Designing a minibinder against an archaeal Brix domain protein

Our target is a probable Brix domain-containing ribosomal biogenesis protein from Archaea.

Target sequence: MIITTARKPSSKTRIFCKHLSRFTGWEYVTRGKTSLEMLADEPFLLVGEHKGNPGSFNFYTNGSSVLSIYFSVSTEKDTRPGEEPTVEGESPLASAFSKASGLKMEGTSERIIRVNDKIEFIDKDTPVIILKVLGKRGEGIV

Starting binder: QELYGFSDGQFQLYVEVQAADSKAQYDRIVAAYEAAGVIDKNSPEFKKFYDDFIKDAAEALEEEQ

The predicted pose of the binder on its target:
Amino acid sequence: MIITTARKPSSKTRIFCKHLSRFTGWEYVTRGKTSLEMLADEPFLLVGEHKGNPGSFNFYTNGSSVLSIYFSVSTEKDTRPGEEPTVEGESPLASAFSKASGLKMEGTSERIIRVNDKIEFIDKDTPVIILKVLGKRGEGIV
Amino acid sequence: QELYGFSDGQFQLYVEVQAADSKAQYDRIVAAYEAAGVIDKNSPEFKKFYDDFIKDAAEALEEEQ
Repeated sequence: MIITTARKPSSKTRIFCKHLSRFTGWEYVTRGKTSLEMLADEPFLLVGEHKGNPGSFNFYTNGSSVLSIYFSVSTEKDTRPGEEPTVEGESPLASAFSKASGLKMEGTSERIIRVNDKIEFIDKDTPVIILKVLGKRGEGIV
Repeated sequence: QELYGFSDGQFQLYVEVQAADSKAQYDRIVAAYEAAGVIDKNSPEFKKFYDDFIKDAAEALEEEQ
């Protein structure tokens, strides 16, 4: 999975993308002046902003948006690079998140993304990134 | 609560403008949403939505021209 942004992201958004990259193992690619078409249909996550704060995820597969999540950041801490996370949750959003990201919901990992009314990025039982879900759009989400 | 200050259509527009590569793409996206009746560019509601949610992306695209 590739992480990128809109053009000219704020420093808060760049820092968030770096923390997300270290937690997930996904590659943060700076947007610069290049077109998103240069991603050549690779799956990618676009991190959007609201008033200079990270505020949305938009997952793309084959050049099409498949899942959009609007949120506010409640907690954000750095982590060292670690193992690939697994997704937890019983909601349609959790299943959609797993499908859009390519992360599995089965198996064991010390890193967990728990998807409910919050999205919690958990390293060894410690939440390091917490997103309060404020809106969502995608196939199969009600 | 104020973070739920826009409709589903406005949310979709907000997401799509973040991905725009040029002012021309941005303009086509906004025009399509207006043609579909999802937004009214001349309304006070759209002006507040613009100021709160999409202005930064639009300004970044204008600087690329």

Every structure and outcome here is computed, and none is measured in an experiment.

Round 1. We begin with Asp21Phe, in a binder loop. The starting design has no reliable placement on the target, so we cannot say what the aspartate touches. With this mutation, the binder ends up with worse predicted binding. The mutant cannot be placed either, leaving the loss unexplained. The starting design remains our best so far, the incumbent.

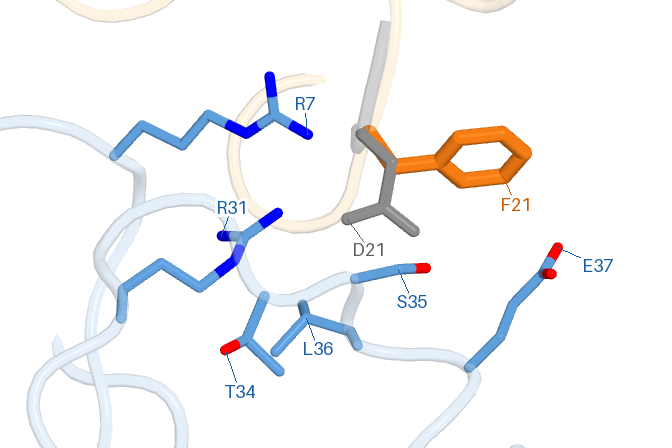
Asp21Phe, with the old side chain gray, the new one orange, and target residues including Arg7, Arg31 and Ser35 blue. Throughout, dashed lines are the polar contacts of just the one model drawn; the discussion ignores those that don't recur across predictions.

Round 2. Phe11Arg exchanges an aromatic ring in the binder's first helix, its partners unknown, for a positive charge. The computed consequence for complex formation is essentially no difference. We still have no trustworthy structure to interpret, and Phe11 stays.

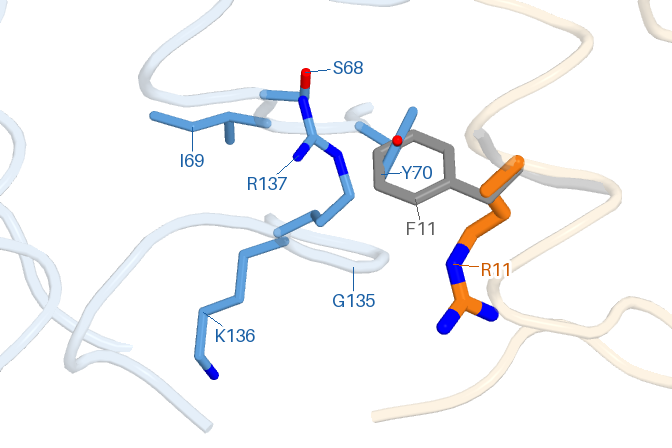
Phe11Arg, with target Ser68, Tyr70 and Arg137.

Round 3. Asp52Glu lengthens an acidic side chain in the binder's third helix, again with no known contacts. Given this mutation, the model expects greatly improved binding. A defined complex appears: Glu52 hydrogen-bonds to target His50, rests against Lys51, and pairs its backbone with that lysine's. The charge is unchanged, so the extra reach probably matters. This becomes the incumbent.

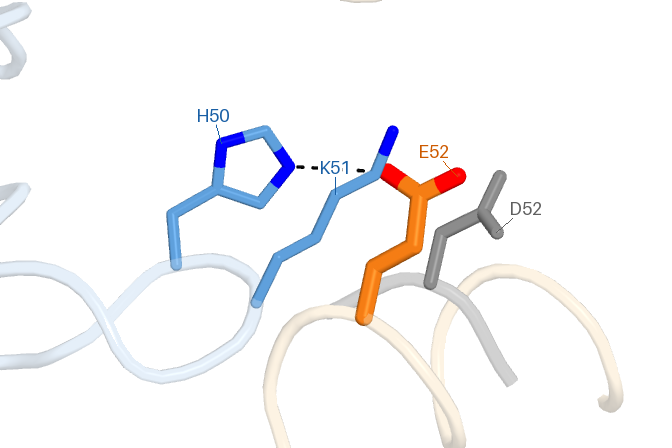
Asp52Glu, with target His50 and Lys51.

Round 4. Next is Asp21Leu/Ala57Gly. Binder Asp21 forms salt bridges with target Arg7 and Arg31 and hydrogen-bonds to Ser35 and the Leu36 backbone, though it lies near the like-charged Glu37. Ala57, in the third helix, grazes target Ala6. As for this pair, predicted binding ends up far worse. The complex is no longer well defined. Leucine cannot supply those polar contacts, and glycine may loosen the helix, but we cannot separate the effects.

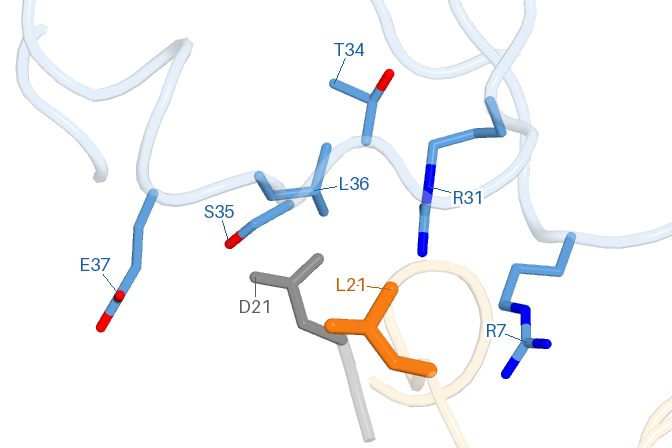
Asp21Leu, with target Arg7, Arg31 and Ser35.

Round 5. Phe11Gln removes the binder ring that lies against target Tyr70. The predicted consequence is a large loss of binding. Glutamine leans on target Arg137 instead, while binder Glu63 and Glu64 gain contacts with target Lys8 and Arg7, respectively. These apparently cannot replace the aromatic packing.

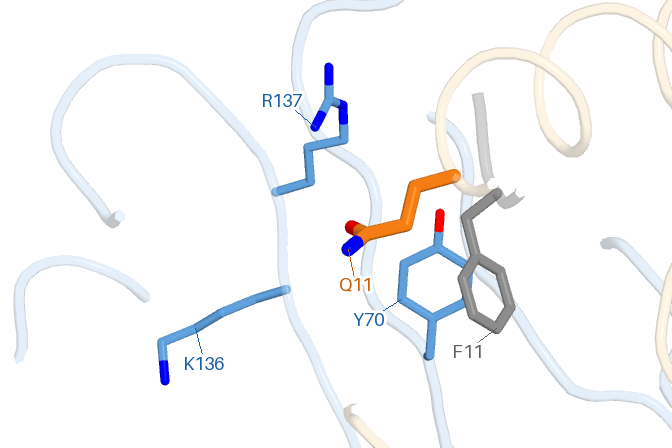
Phe11Gln, with target Tyr70, Lys136 and Arg137.

Round 6. Ala19Lys changes the end of the first helix, where the alanine's backbone hydrogen-bonds to target Arg31. Given lysine here, the model expects diminished binding. The backbone bond survives, and the side chain reaches target Leu36, Tyr60 and the Gly63 backbone. Fitting a long, charged residue among largely hydrophobic neighbors may cost more than those contacts return.

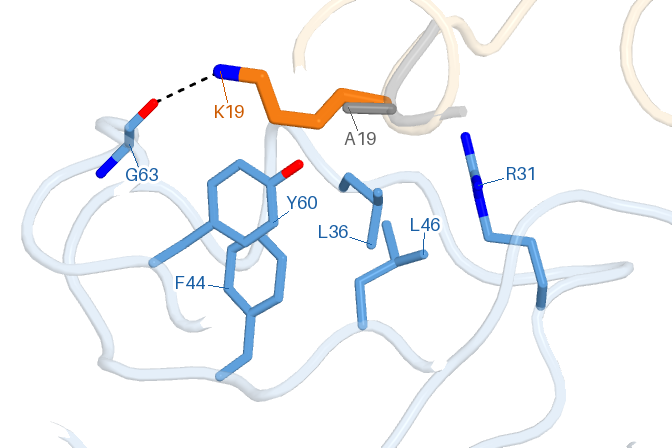
Ala19Lys, with target Arg31, Leu36, Tyr60 and Gly63.

Round 7. Ala19Val/Leu61Ile alters that same alanine and a third-helix leucine that brushes target Arg7. The binder ends up with far weaker computed binding and no dependable placement. Both new residues branch close to the backbone, which helices tend to dislike, so either could be responsible.

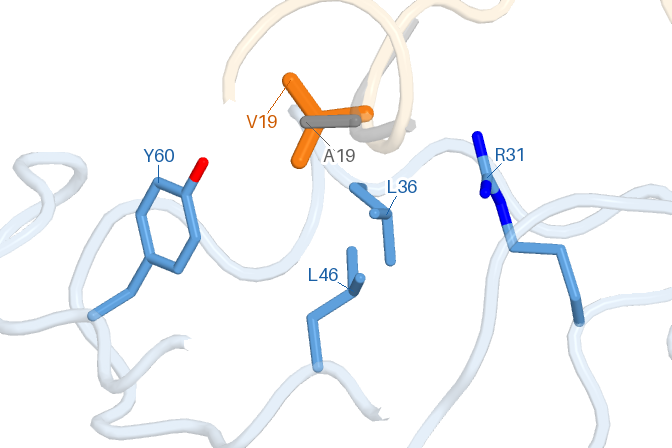
Ala19Val, with target Arg31, Leu36, Leu46 and Tyr60.

Round 8. Tyr4Phe removes a hydroxyl from the binder's opening loop, where the tyrosine sits against target His50 and Leu134. For complex formation, the modelled result is a large loss. The ring keeps Leu134 but trades His50 for target Tyr70, and binder Glu52 loses its backbone bond to target Lys51. The hydroxyl may help hold the ring toward His50.

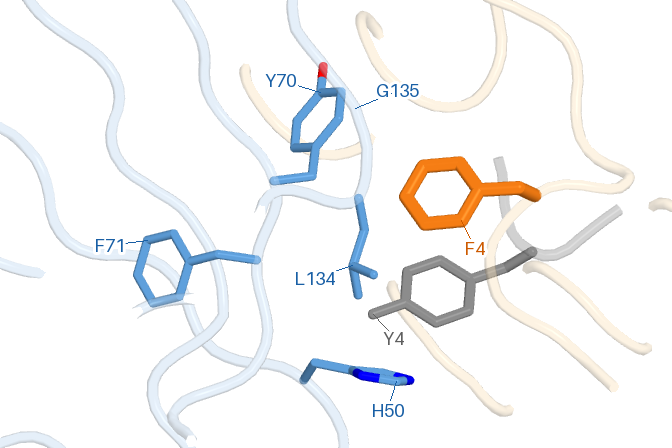
Tyr4Phe, with target His50, Tyr70 and Leu134.

Round 9. Ala20Gly trims a binder loop residue whose backbone hydrogen-bonds to target Arg31. Given glycine, binding is expected to be greatly diminished. No clear binding arrangement remains. Glycine could make the same bond, so the likelier trouble is a more flexible loop.

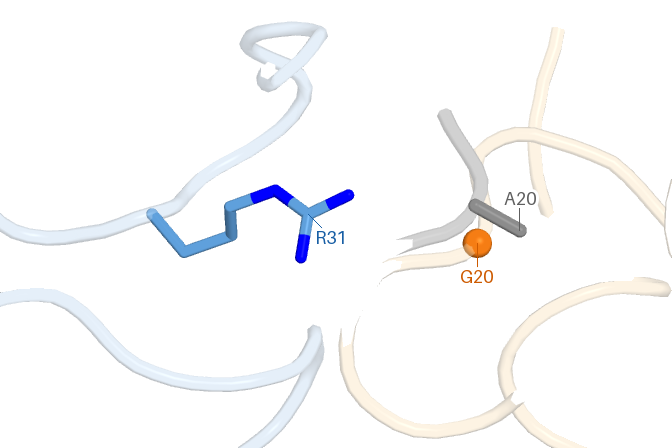
Ala20Gly, with target Arg31.

Round 10. Asp21Tyr replaces, on its own, the binder aspartate engaging target Arg7, Arg31 and Ser35. As for this mutation, predicted binding ends up far worse. The model can no longer settle the binder on the target, suggesting that this positively charged patch needs a compact acid rather than a neutral ring.

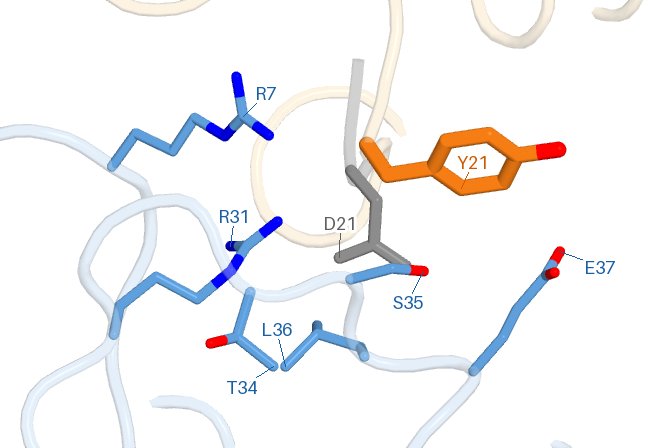
Asp21Tyr, with target Arg7, Arg31 and Ser35.

Round 11. Val15Asp/Asp56Glu changes the first and third helices. Binder Val15 only skims target Asn58, Tyr60, Ser65, Ser68 and Tyr70, while Asp56 sits near a like charge, target Glu49. The computed consequence for complex formation is a gain. Asp15 hydrogen-bonds to target Ser68 and Tyr70 and forms a salt bridge with Arg137. Glu56, still near Glu49, reaches target Lys51 and hydrogen-bonds to the Gly52 backbone. Either mutation might outweigh the backbone bonds lost at binder Gln18 and Glu52. Both enter the incumbent.

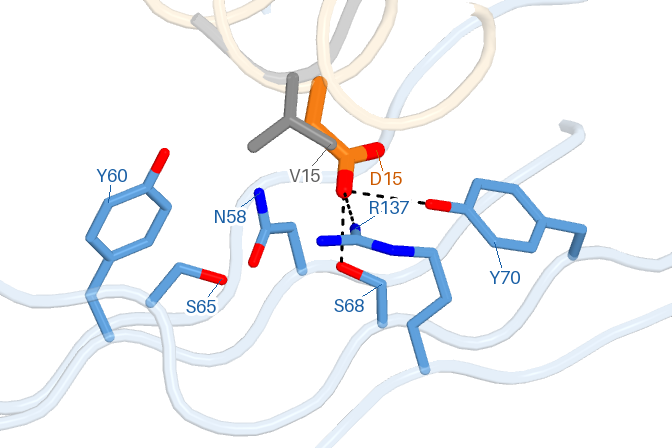
Val15Asp, with target Ser68, Tyr70 and Arg137.

Round 12. Phe11Tyr adds a hydroxyl to the binder ring resting on target Tyr70. Given this addition, the model expects sharply diminished binding. The ring still meets Tyr70, so the contacts do not explain the result. Perhaps, as with glutamine, a polar group is unwelcome here in the bound arrangement.

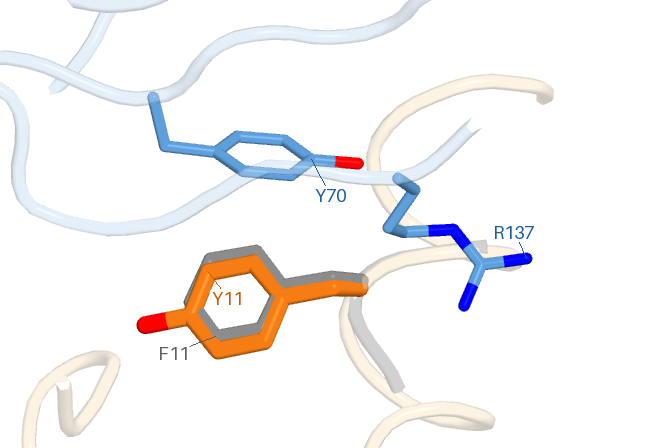
Phe11Tyr, with target Tyr70 and Arg137.

Round 13. Ala19Trp enlarges the binder alanine whose only contact is its backbone bond to target Arg31. The binder ends up with far worse predicted binding. Yet tryptophan keeps that bond, touches target Leu36, Glu37, Phe44 and Tyr60, and hydrogen-bonds to Tyr60. Meanwhile, binder Gln12, Tyr14 and Asp15 lose contacts with target Arg137, Glu49 and Ser68, respectively, so the bulk may be shifting the helix.

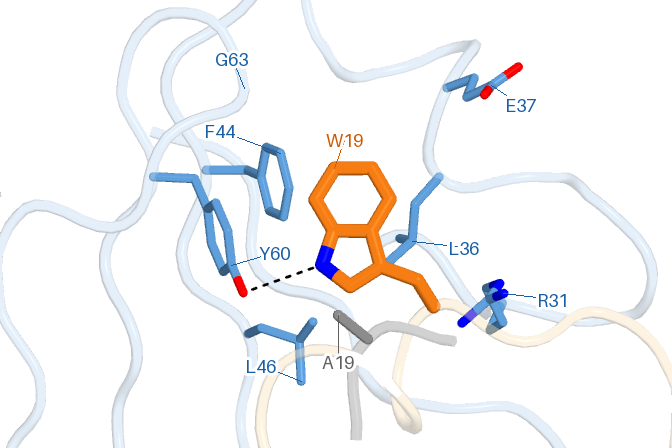
Ala19Trp, with target Leu36, Glu37, Phe44 and Tyr60.

Round 14. Phe53Tyr modifies a third-helix ring that lies against target His50. The predicted effect on complex formation is a loss. Tyrosine retains the contact, but binder Tyr4 no longer packs against that histidine. The added hydroxyl may disturb how the binder's rings share His50.

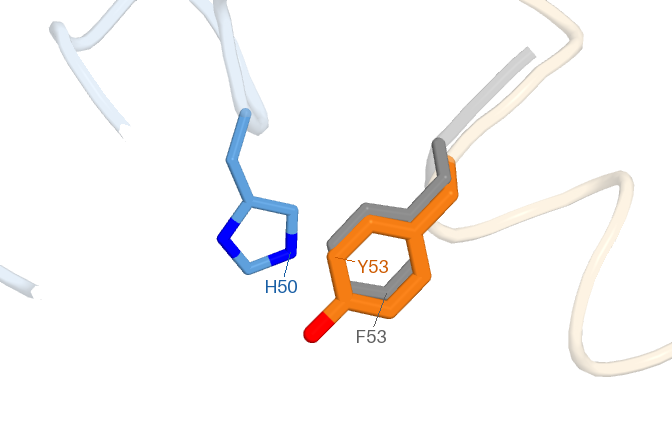
Phe53Tyr, with target His50.

Round 15. Glu64Leu sits near the end of the third helix, where the glutamate rests against target Arg7 and Lys8 without a salt bridge. Given leucine, the model expects improved binding. The partners stay the same. Arginine and lysine have long hydrocarbon stems, which leucine plausibly suits better, and it also favors a helix. Leu64 joins the incumbent.

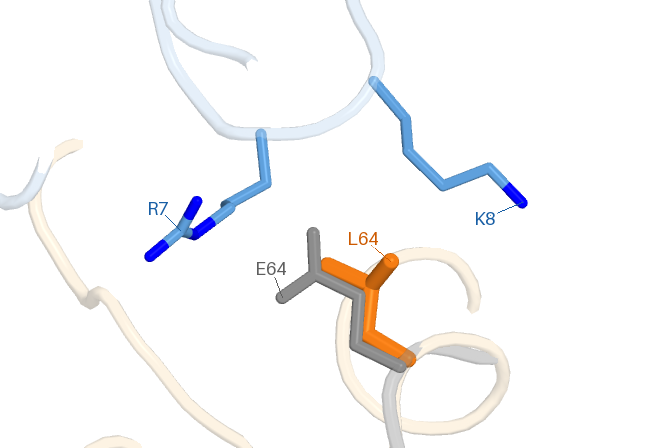
Glu64Leu, with target Arg7 and Lys8.

Round 16. Ala19Trp returns on the updated incumbent, where the alanine's backbone still bonds to target Arg31. Here, computed binding ends up far worse. Tryptophan contacts target Arg31, Leu39, Phe44, Leu46 and Tyr60, but binder Tyr14, Asp15 and Gln18 lose packing against target Glu49, Tyr70 and Gly48, respectively. Filling this space again seems to unseat the neighboring helix residues.

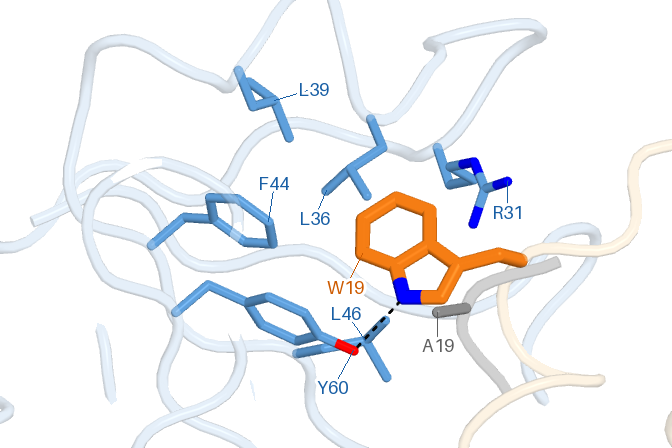
Ala19Trp, with target Leu39, Phe44, Leu46 and Tyr60.

Round 17. Leu3Glu puts a charge in the binder's opening loop, where leucine touches target Tyr70, Leu134 and Gly135. The modelled consequence for binding is a gain. Glutamate keeps only Leu134, but binder Tyr4 now hydrogen-bonds to target His50, meets Tyr70 and pairs backbones with Leu134. Farther away, binder Glu56 escapes target Glu49, while binder Asp21 gives up its Arg7 salt bridge and Leu36 bond. Replacing leucine may let Tyr4 seat more fully. This becomes the incumbent.

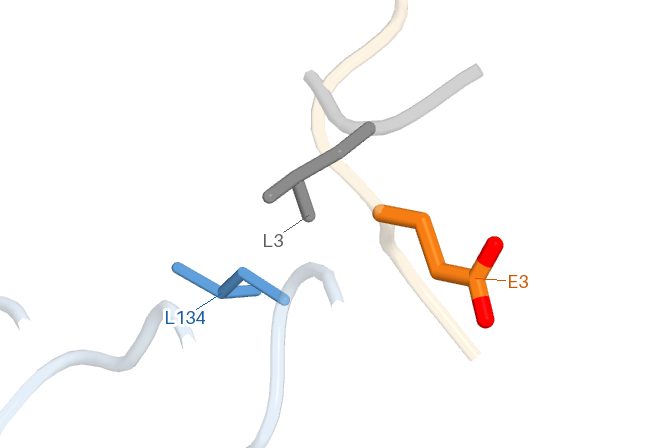
Leu3Glu, with target Leu134 and the old binder overlaid on the new pose.

Round 18. Ala20Trp puts a bulky ring on the binder loop residue that bonds through its backbone to target Arg31. Given tryptophan, the model expects greatly diminished binding. The binder cannot be reliably positioned, so alanine stays. Together with the glycine result, this suggests the loop needs a small residue that still restrains its backbone.

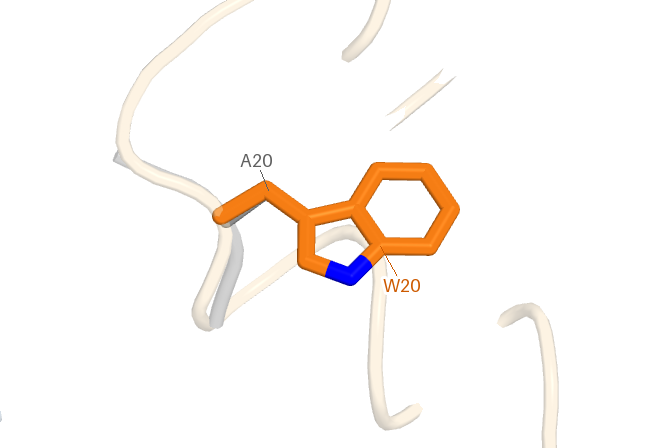
Ala20Trp, with no target residue near enough to be drawn.

The best design overall comes from round 17 and carries Leu3Glu/Val15Asp/Asp52Glu/Asp56Glu/Glu64Leu. It is predicted to bind far better than the start, with a confidently modelled interface.

Final binder: QEEYGFSDGQFQLYDEVQAADSKAQYDRIVAAYEAAGVIDKNSPEFKKFYDEFIKEAAEALEELQ

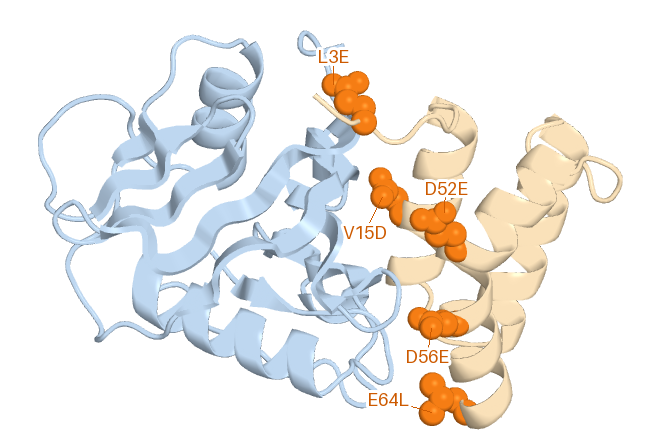
The final complex, with the target pale blue, the binder pale orange, and side chains that differ from the start as orange spheres.

So what does this target want? The predictions favor well-placed acids on the binder: Glu52 reaching target His50 and Lys51, and Asp21 meeting target Arg31 and Ser35. They also favor Asp15, facing target Ser68, Tyr70 and Arg137, and Glu56, beside target Lys51 and Gly52, although these are tested only together.

Around those acids, they favor particular binder rings: Tyr4 among target His50, Tyr70 and Leu134, Phe11 against Tyr70, and Phe53 against His50. Toward the binder's ends, glutamate is preferred to leucine at position 3, and leucine to glutamate at position 64, alongside target Arg7 and Lys8.

Finally, the predictions favor alanine at binder positions 19 and 20, whose backbones hold target Arg31. They argue against bulk at either position, glycine at 20, hydrophobic or aromatic replacements for Asp21, and swapping phenylalanine and tyrosine at 4, 11 or 53. A larger side chain can touch more of this target and still lower predicted binding.